# A nanobody against methylated-DNA--[protein]-cysteine S-methyltransferase, mutation by mutation

The target is methylated-DNA--[protein]-cysteine S-methyltransferase from Secundilactobacillus.

Target sequence: MTTYYQTQLPVNGQLTWLAGTATELVFVGTPGNIADTPVSFLPKITFVEGVPPILTETAAALTAYFNGQTKKLRCPVTFVTGTVLQRQVWQYLLTSVQYGTRLTYSQLAEKIGKPKAIRAVATAVAKNPLLFVLPCHRVVRKDGSVGEYRGGIALKQHLLNIEQQNS

Starting nanobody, numbered sequentially rather than by an antibody scheme: QVQLVESGGGLVQPGGSLRLSCAASGRGFSKLMINWVRQPPGKGLEWVSGIGVSSGIITYADSVEGRFTIIRDNDKKMVYLQMTSLKTEDTAVYYCAKGGFGLPALQYDYEGQGTQVTVSS

Backbone model:
Amino acid sequence: MTTYYQTQLPVNGQLTWLAGTATELVFVGTPGNIADTPVSFLPKITFVEGVPPILTETAAALTAYFNGQTKKLRCPVTFVTGTVLQRQVWQYLLTSVQYGTRLTYSQLAEKIGKPKAIRAVATAVAKNPLLFVLPCHRVVRKDGSVGEYRGGIALKQHLLNIEQQNS
Amino acid sequence: QVQLVESGGGLVQPGGSLRLSCAASGRGFSKLMINWVRQPPGKGLEWVSGIGVSSGIITYADSVEGRFTIIRDNDKKMVYLQMTSLKTEDTAVYYCAKGGFGLPALQYDYEGQGTQVTVSS
């Protein structure tokens, strides 16, 4: 039986919901949005309050990322939700979309072998359970405008700007 | 209380390799995030790399990404920094320290004398 922990921790000075097992992350919420909770996003998972070291360490790694000190987040993750297609999208984002790069929704659909499924790919991007660690903020529309983002369009634009400045 | 002692520094040519060691004594090592920080000649401390408790979270400064590897062995109470493709700008005294990742230099807690790495032709 797997125990899932949840807690709020500061990420770059803003309270952020984080959740995981003792060894793997399952959720990273929007910094400063107390309503973006593991319970609301993953209603089929029972969470207990607790702070296994992985959550504290993730908050520290995210803070280093936001401060421009590191460009790679090497957080161990597991997917506890999502369709087969959504998990393919998330896995591709985790492994193949680097800091300071961008791709379009149609390019992403092509990269995962589903070129006709652009709308379903966009839904997967919007339903990202692990903000920043799965870099869905790097997926943009063909005209360069930002698309939907669970953390909000302002945060997505901010992340793209930070990464451009530090590249 | 945990005490951390650095070793393994030396003189090496650009492009060379070294492995630094951080030996812990006392209780609680297995519960701490450990970082390597360095002090280049005439400059302040800068963060190099950090490693979490179970080696689950590993972080690197962008300047060393792809060249350095941080390794943790809780059974032996050791943290290592495997350095490759060394550059002259890697010349510094290296310390291992407790604390969060990528913090400003003044926030790190380090007690050792450090170990000198000199990268020179």
């Amino acid at each position: 039986m797997t125990t899932y922990y949840q807690t709020q921790l500061p990420v770059n000075g803003q309270l952020t919901w984080l959740a995981g097992t003792a060894t793997e992350l399952v959720f990273v919420g929007t910094p400063g949005n107390i309503a973006d909770t593991p319970v609301s996003f993953l209603p089929k998972i029972t969470f207990v309050e607790g702070v296994p070291p992985i959550l504290t360490e993730t908050a520290a790694a995210l803070t280093a990322y936001f401060n421009g000190q590191t460009k790679k987040l090497r957080c161990p993750v597991t997917f506890v939700t999502g369709t087969v297609l959504q998990r393919q999208v998330w896995q591709y984002l985790l492994t193949s979309v680097q800091y300071g790069t961008r791709l379009t929704y149609s390019q992403l659909a092509e990269k995962i072998g589903k070129p006709k499924a652009i709308r379903a790919v966009a839904t997967a991007v919007a339903k990202n359970p692990l903000l920043f660690v799965l870099p869905c903020h790097r997926v943009v529309r063909k005209d360069g405008s930002v698309g939907e983002y669970r953390g909000g369009i302002a945060l997505k634009q901010h992340l793209l700007n930070i990464e451009q400045q530090n590249s | 209380q945990v005490q951390l002692v650095e070793s393994g520094g030396g003189l090496v040519q650009p492009g060379g390799s070294l492995r630094l060691s951080c030996a812990a004594s006392g209780r609680g090592f297995s519960k701490l995030m450990i970082n390597w920080v360095r002090q280049p000649p005439g400059k302040g401390l800068e963060w190099v790399s950090g490693i979490g408790v179970s080696s689950g979270i590993i972080t690197y400064a962008d300047s060393v990404e792809g060249r350095f590897t941080i390794i943790r062995d809780n059974d032996k109470k050791m943290v290592y920094l495997q350095m490759t493709s060394l550059k002259t700008e890697d010349t510094a005294v290296y310390y291992c320290a407790k604390g969060g990742f990528g913090l400003p230099a003044l926030q790190y807690d380090y007690e050792g004398q450090g170990t000198q790495v000199t990268v020179s032709s």

All the structures and outcomes here are model predictions, and none comes from an experiment.

## The target helix around E57 and the loop around R74

What happens when the binder's M33 becomes isoleucine? M33I is predicted to bind far worse than the parent sequence. Methionine rests against target E57, on a helix, whereas the variant cannot be placed on the target with confidence. Both side chains are hydrophobic, so the likely issue is shape: isoleucine branches near the backbone and lacks methionine's flexible reach.

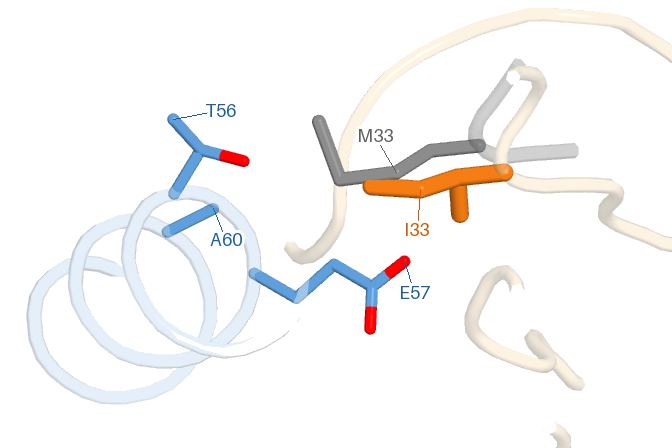
Binder mutation M33I, with the old side chain in gray, the new one in orange and target T56, E57 and A60 in blue. Throughout, dashed lines are the polar contacts of just the one model drawn; some don't hold up in repeat predictions, and the text doesn't count them.

How does a glutamate fare at binder position 58? I58E ranks far worse. The original isoleucine only grazes R74, in a target loop. An acid beside an arginine could in principle form a salt bridge, but no reliable complex emerges, and so slight an original contact does not explain the loss.

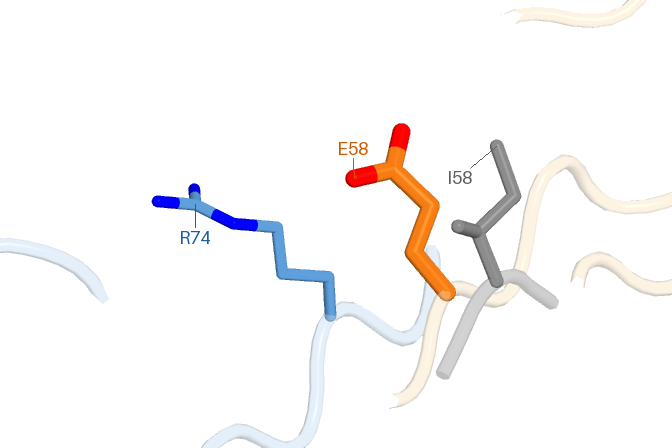
I58E on the binder, next to target R74.

Can isoleucine stand in for the binder's F101? With F101I, predicted affinity decreases sharply. Phenylalanine lies across target E57, A60 and A61, and without it the binder's placement becomes uncertain. Alanines leave a shallow surface on a helix, which a broad ring probably covers better than a shorter, branched side chain.

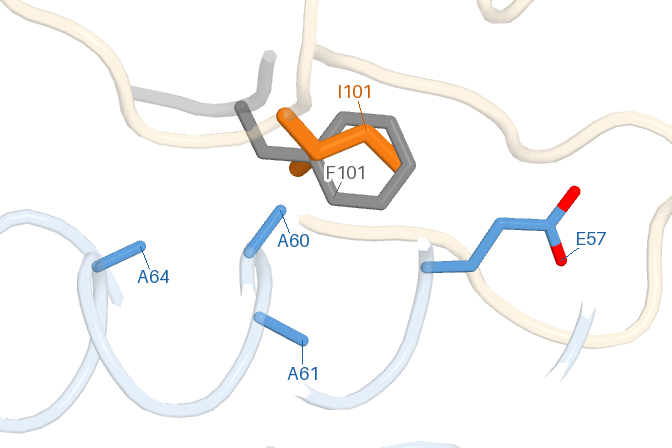
F101I on the binder, with target E57, A60, A61 and A64.

What about asparagine in place of the binder's I57? I57N is predicted to be very damaging. Isoleucine touches both the target helix, at I54 and E57, and the loop, at C75 and P76. The variant has no dependable binding geometry. Asparagine is similar in size, but its amide is presumably a poor match for this largely nonpolar patch.

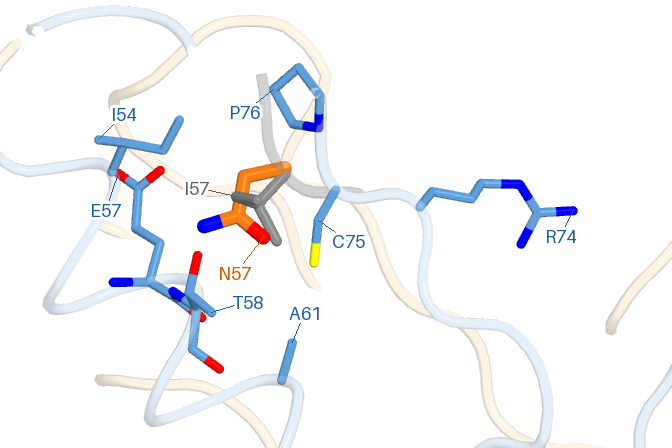
The I57N variant laid onto the parent's pose, with target I54, E57, T58, A61, R74, C75 and P76.

Does a neutral amide suit binder position 58? I58Q is computed to be strongly unfavorable. The light touch on target R74 gives way to an uncertain complex. Since glutamine is uncharged, negative charge alone is unlikely to explain the glutamate result.

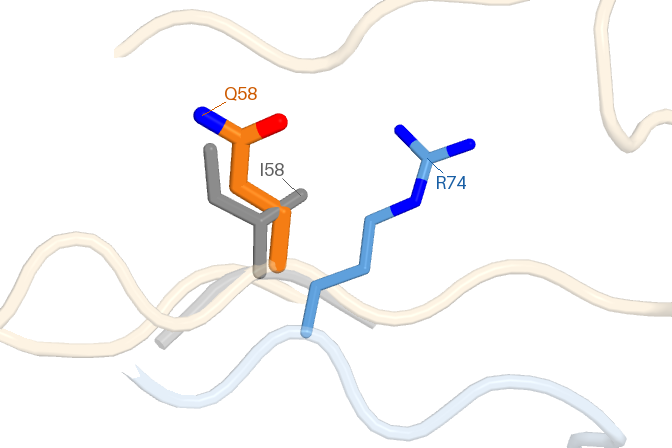
I58Q on the binder, beside target R74.

What does adding a methyl group at the binder's G102 do? G102A ranks far below the parent sequence. This glycine, in the CDR3 loop, skims target A64 and Q69, and with alanine the model finds no convincing placement. There may be little room for a side chain, or the loop may need a backbone shape that glycine adopts most easily.

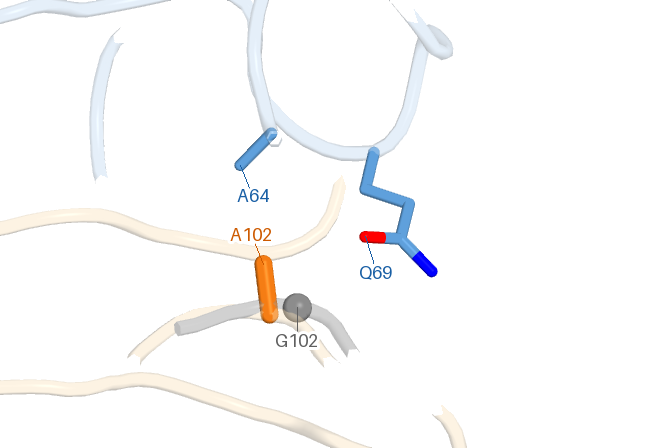
G102A on the binder, near target A64 and Q69.

And aspartate, a shorter acid, at binder position 58? I58D is predicted to bind much worse. Where isoleucine brushes target R74, aspartate yields no trustworthy complex in which to look for a salt bridge. Position 58 may need nonpolar bulk to support the binder's own structure, though the target contacts cannot establish that.

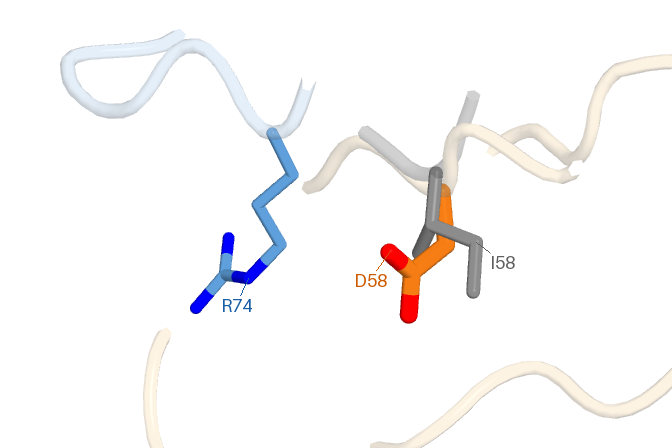
The I58D variant overlaid on the parent's pose, with target R74.

## The start of the target helix

What follows from replacing the binder's V53 with serine? Predicted affinity increases greatly with V53S, and this variant becomes the parent sequence. Valine sits against target P53 and makes a backbone hydrogen bond with target E57. Serine gives up the P53 contact, keeps the backbone bond and adds a side-chain hydrogen bond to E57.

Nearby, binder S55 now hydrogen bonds to target E57 and touches target I54, while binder M33 reaches target A60. Binder D62 loses its backbone bond with target Q69. A small hydroxyl plausibly suits the target's carboxylate better than valine's methyl groups, which cannot offer it a hydrogen bond.

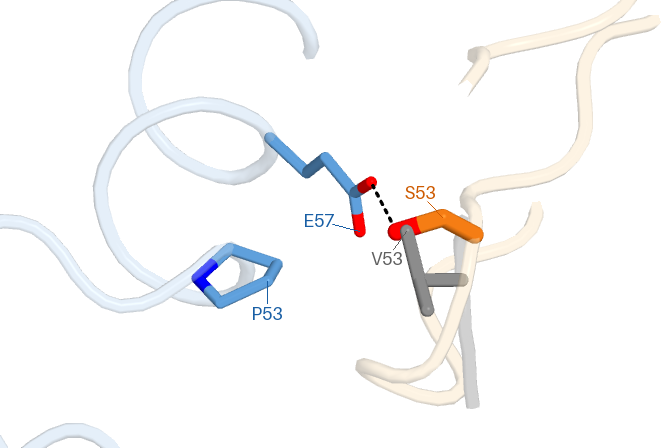
V53S on the binder, with target P53 and E57.

## CDR3 along the target helix

How does proline behave at binder position 100? G100P ranks better and joins V53S in the parent sequence. Like glycine, proline makes only glancing contact with target A60. The gains appear further along CDR3: binder G102 forms backbone hydrogen bonds to target N67 and Q69, and binder L103 forms one to target Q69. Binder W47 loses contact with target T70. Proline restricts the backbone, so it may hold the loop in a shape that presents these bonds.

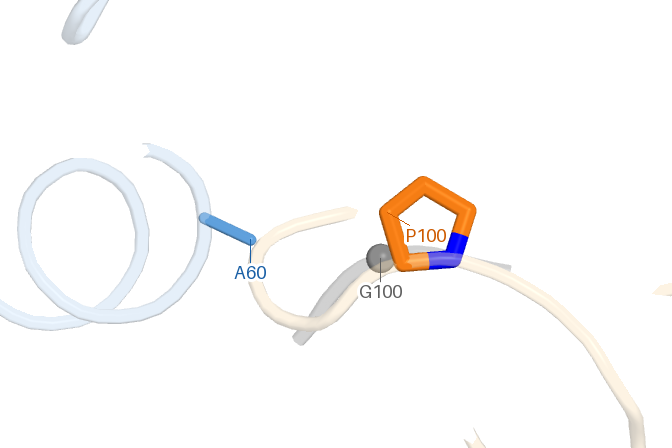
G100P on the binder, near target A60.

With that proline in place, can the binder's G102 take a glutamate? G102E is computed to be highly unfavorable. Glycine bonds through its backbone to target N67 and Q69, while the variant has no well-defined placement. Alanine also fares badly here, which points to crowding or backbone geometry more than to charge.

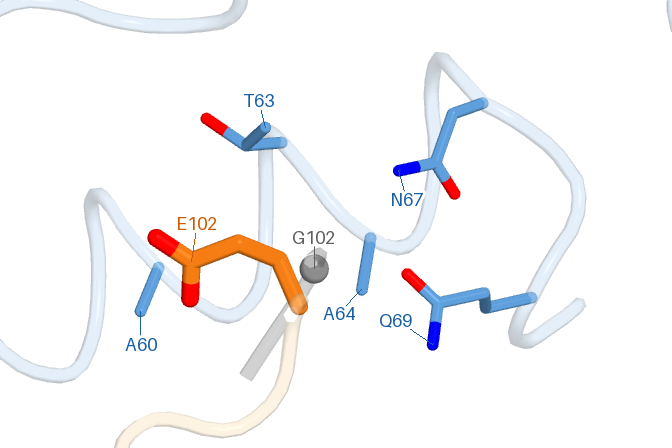
G102E on the binder, among target A60, T63, A64, N67 and Q69.

What if the binder's F101 becomes arginine? F101R is predicted to bind far worse. In the parent sequence the ring covers target A60 and A61. Arginine could conceivably pair with nearby target E57, but the resulting complex is too uncertain to interpret. A charged tip seems a poor substitute for a ring over two alanines.

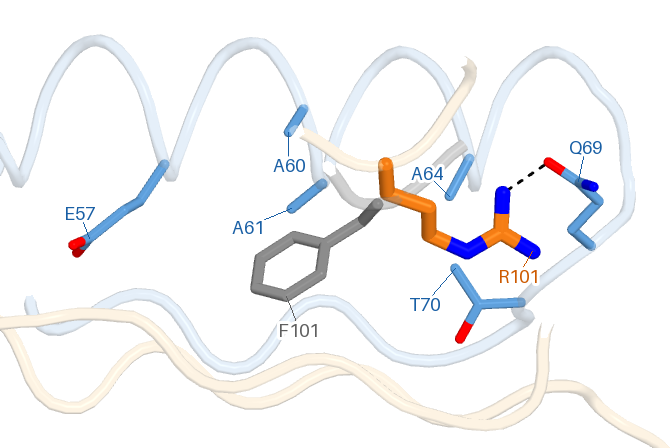
F101R on the binder, with target E57, A60, A61, A64, Q69 and T70.

## The target loops at T23 and P76

What does a leucine do in place of the binder's G56? G56L is predicted to be advantageous, and the parent sequence now carries it alongside V53S and G100P. Glycine scarcely meets target R74, whereas leucine nestles against target T23 and P76.

Its neighbors adjust: binder I57 gains contact with target I54 and loses it with target T58, and binder S55 lets go of target I54 and its hydrogen bond to target E57. The added nonpolar packing on the target's loops appears to outweigh those losses.

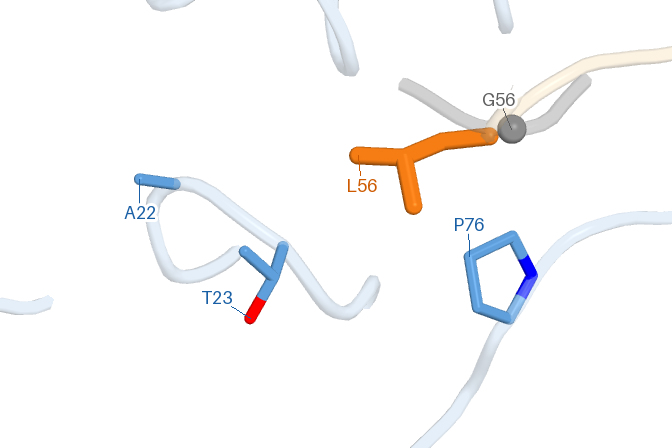
G56L on the binder, with target A22, T23 and P76.

## The helix face at target E57 and A60

Is leucine interchangeable with the binder's M33? M33L ranks far worse. Methionine spans target E57 and A60, but leucine reaches only E57. Backbone bonds from binder G102 to target N67 and from binder L103 to target Q69 also disappear, although binder E65 gains contact with target K72. Methionine's unbranched length may help seat CDR3 as well as cover the helix.

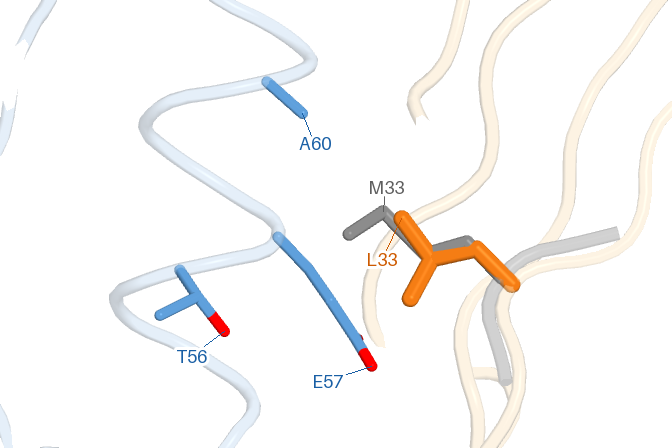
M33L on the binder, facing target T56, E57 and A60.

How about a polar side chain at the same position? Predicted affinity decreases steeply with M33N. Asparagine only brushes target T56, E57 and A60, where methionine sits firmly on the latter two.

Binder S54 and L56 pick up target P53, and S54 gains a backbone bond to target E57. However, binder S53 loses its side-chain bond to that glutamate, binder L56 leaves target P76, and binder Y60 leaves target R74. Like isoleucine and leucine, asparagine probably lacks the reach this position needs.

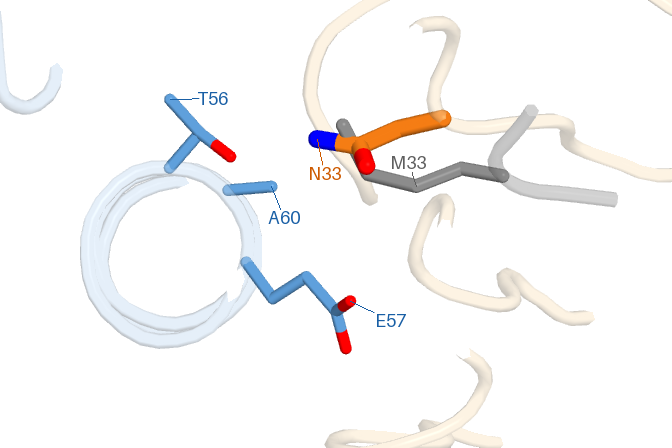
M33N on the binder, alongside target T56, E57 and A60.

Can lysine do the job of the binder's F101? F101K is predicted to be severely damaging. The ring's packing against target E57, A60 and A61 vanishes, and lysine makes no consistent contact. Binder M33 loses target A60, and binder G102 and L103 lose their backbone bonds to target N67 and Q69. New contacts from binder L103 to target A60 and binder E65 to target K72 do not compensate. Together with the isoleucine and arginine variants, this suggests that the ring anchors CDR3.

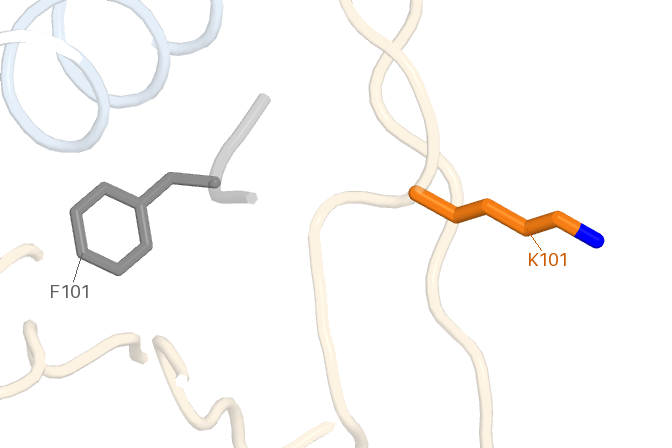
F101K with the old binder laid onto the new pose, where no target residue is close enough to be drawn.

## CDR2 beside target R74 and E57

What does an aromatic ring do at binder position 58? I58Y is predicted to be tolerated, ranking about level with the parent sequence, which keeps its isoleucine. Tyrosine leans against target R74, which isoleucine hardly reaches, and the variant shows a backbone bond from binder G102 to target Q69 that the current parent lacks. These contacts bring no clear predicted gain. Tyrosine and isoleucine share substantial nonpolar surface, which may be what glutamate, glutamine and aspartate are missing.

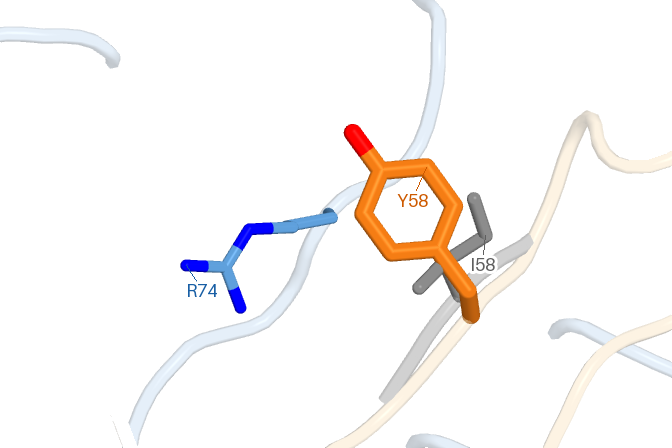
I58Y on the binder, with target R74.

What happens with lysine at binder position 52? G52K is predicted to bind far worse. Glycine lies just within reach of target E57, but the opposite charge of lysine produces no credible complex. A long side chain may simply not fit where the binder's backbone approaches the helix.

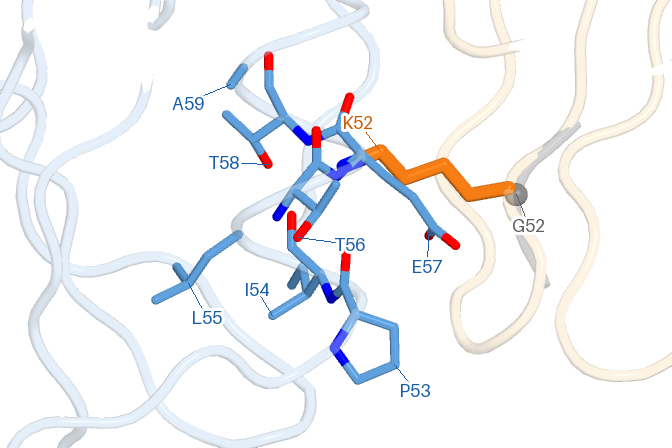
The G52K variant laid onto the parent's pose, with target residues P53 through A59.

## What this target wants from a binder

The best design combines V53S, G100P and G56L. It ranks far better than the starting nanobody, and its interface is predicted with confidence.

Its sequence: QVQLVESGGGLVQPGGSLRLSCAASGRGFSKLMINWVRQPPGKGLEWVSGIGSSSLIITYADSVEGRFTIIRDNDKKMVYLQMTSLKTEDTAVYYCAKGPFGLPALQYDYEGQGTQVTVSS

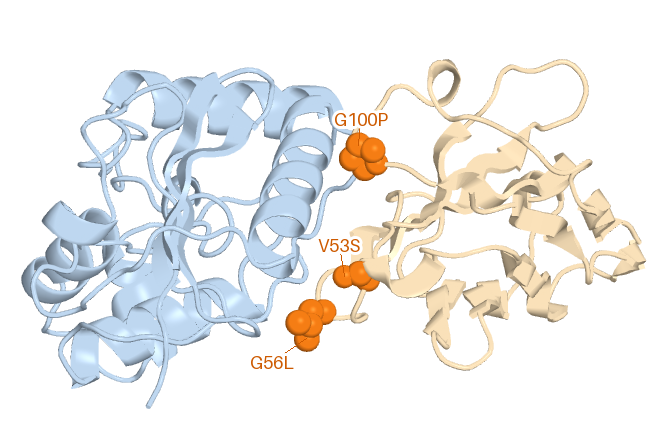
The whole final complex, with the target in pale blue, the binder in pale orange and the side chains that differ from the start as orange spheres.

On the target helix, the predictions favor closely fitted nonpolar side chains: a long, unbranched methionine at binder position 33 over target E57 and A60, and a phenylalanine at binder position 101 that also covers target A61. The carboxylate of target E57 is best served by a small hydrogen bond donor, serine at binder position 53.

Beside the helix, they favor hydrophobic residues, with binder L56 on target T23 and P76, and binder I57 on target I54, E57 and C75. In CDR3 they favor proline at 100 and glycine at 102, with backbone bonds running from binder G102 and L103 to target N67 and Q69.

The rest of the modelled interface is untested by these mutations. Binder W47 meets target Q69 and T70, binder T59 meets target A61, and binder Y60 meets target T70 and R74. Binder D62 and E65 form salt bridges with target K71 and R74, respectively.

The predictions argue against adding side chains at the binder's G52 or G102, shortening its M33, removing the ring of its F101, or making its I57 polar. At binder position 58, they accept isoleucine or tyrosine but disfavor the acids and glutamine. A nearby opposite charge is not enough reason to add a charged residue, since every such mutation tried near target E57 or R74 is predicted to bind far worse.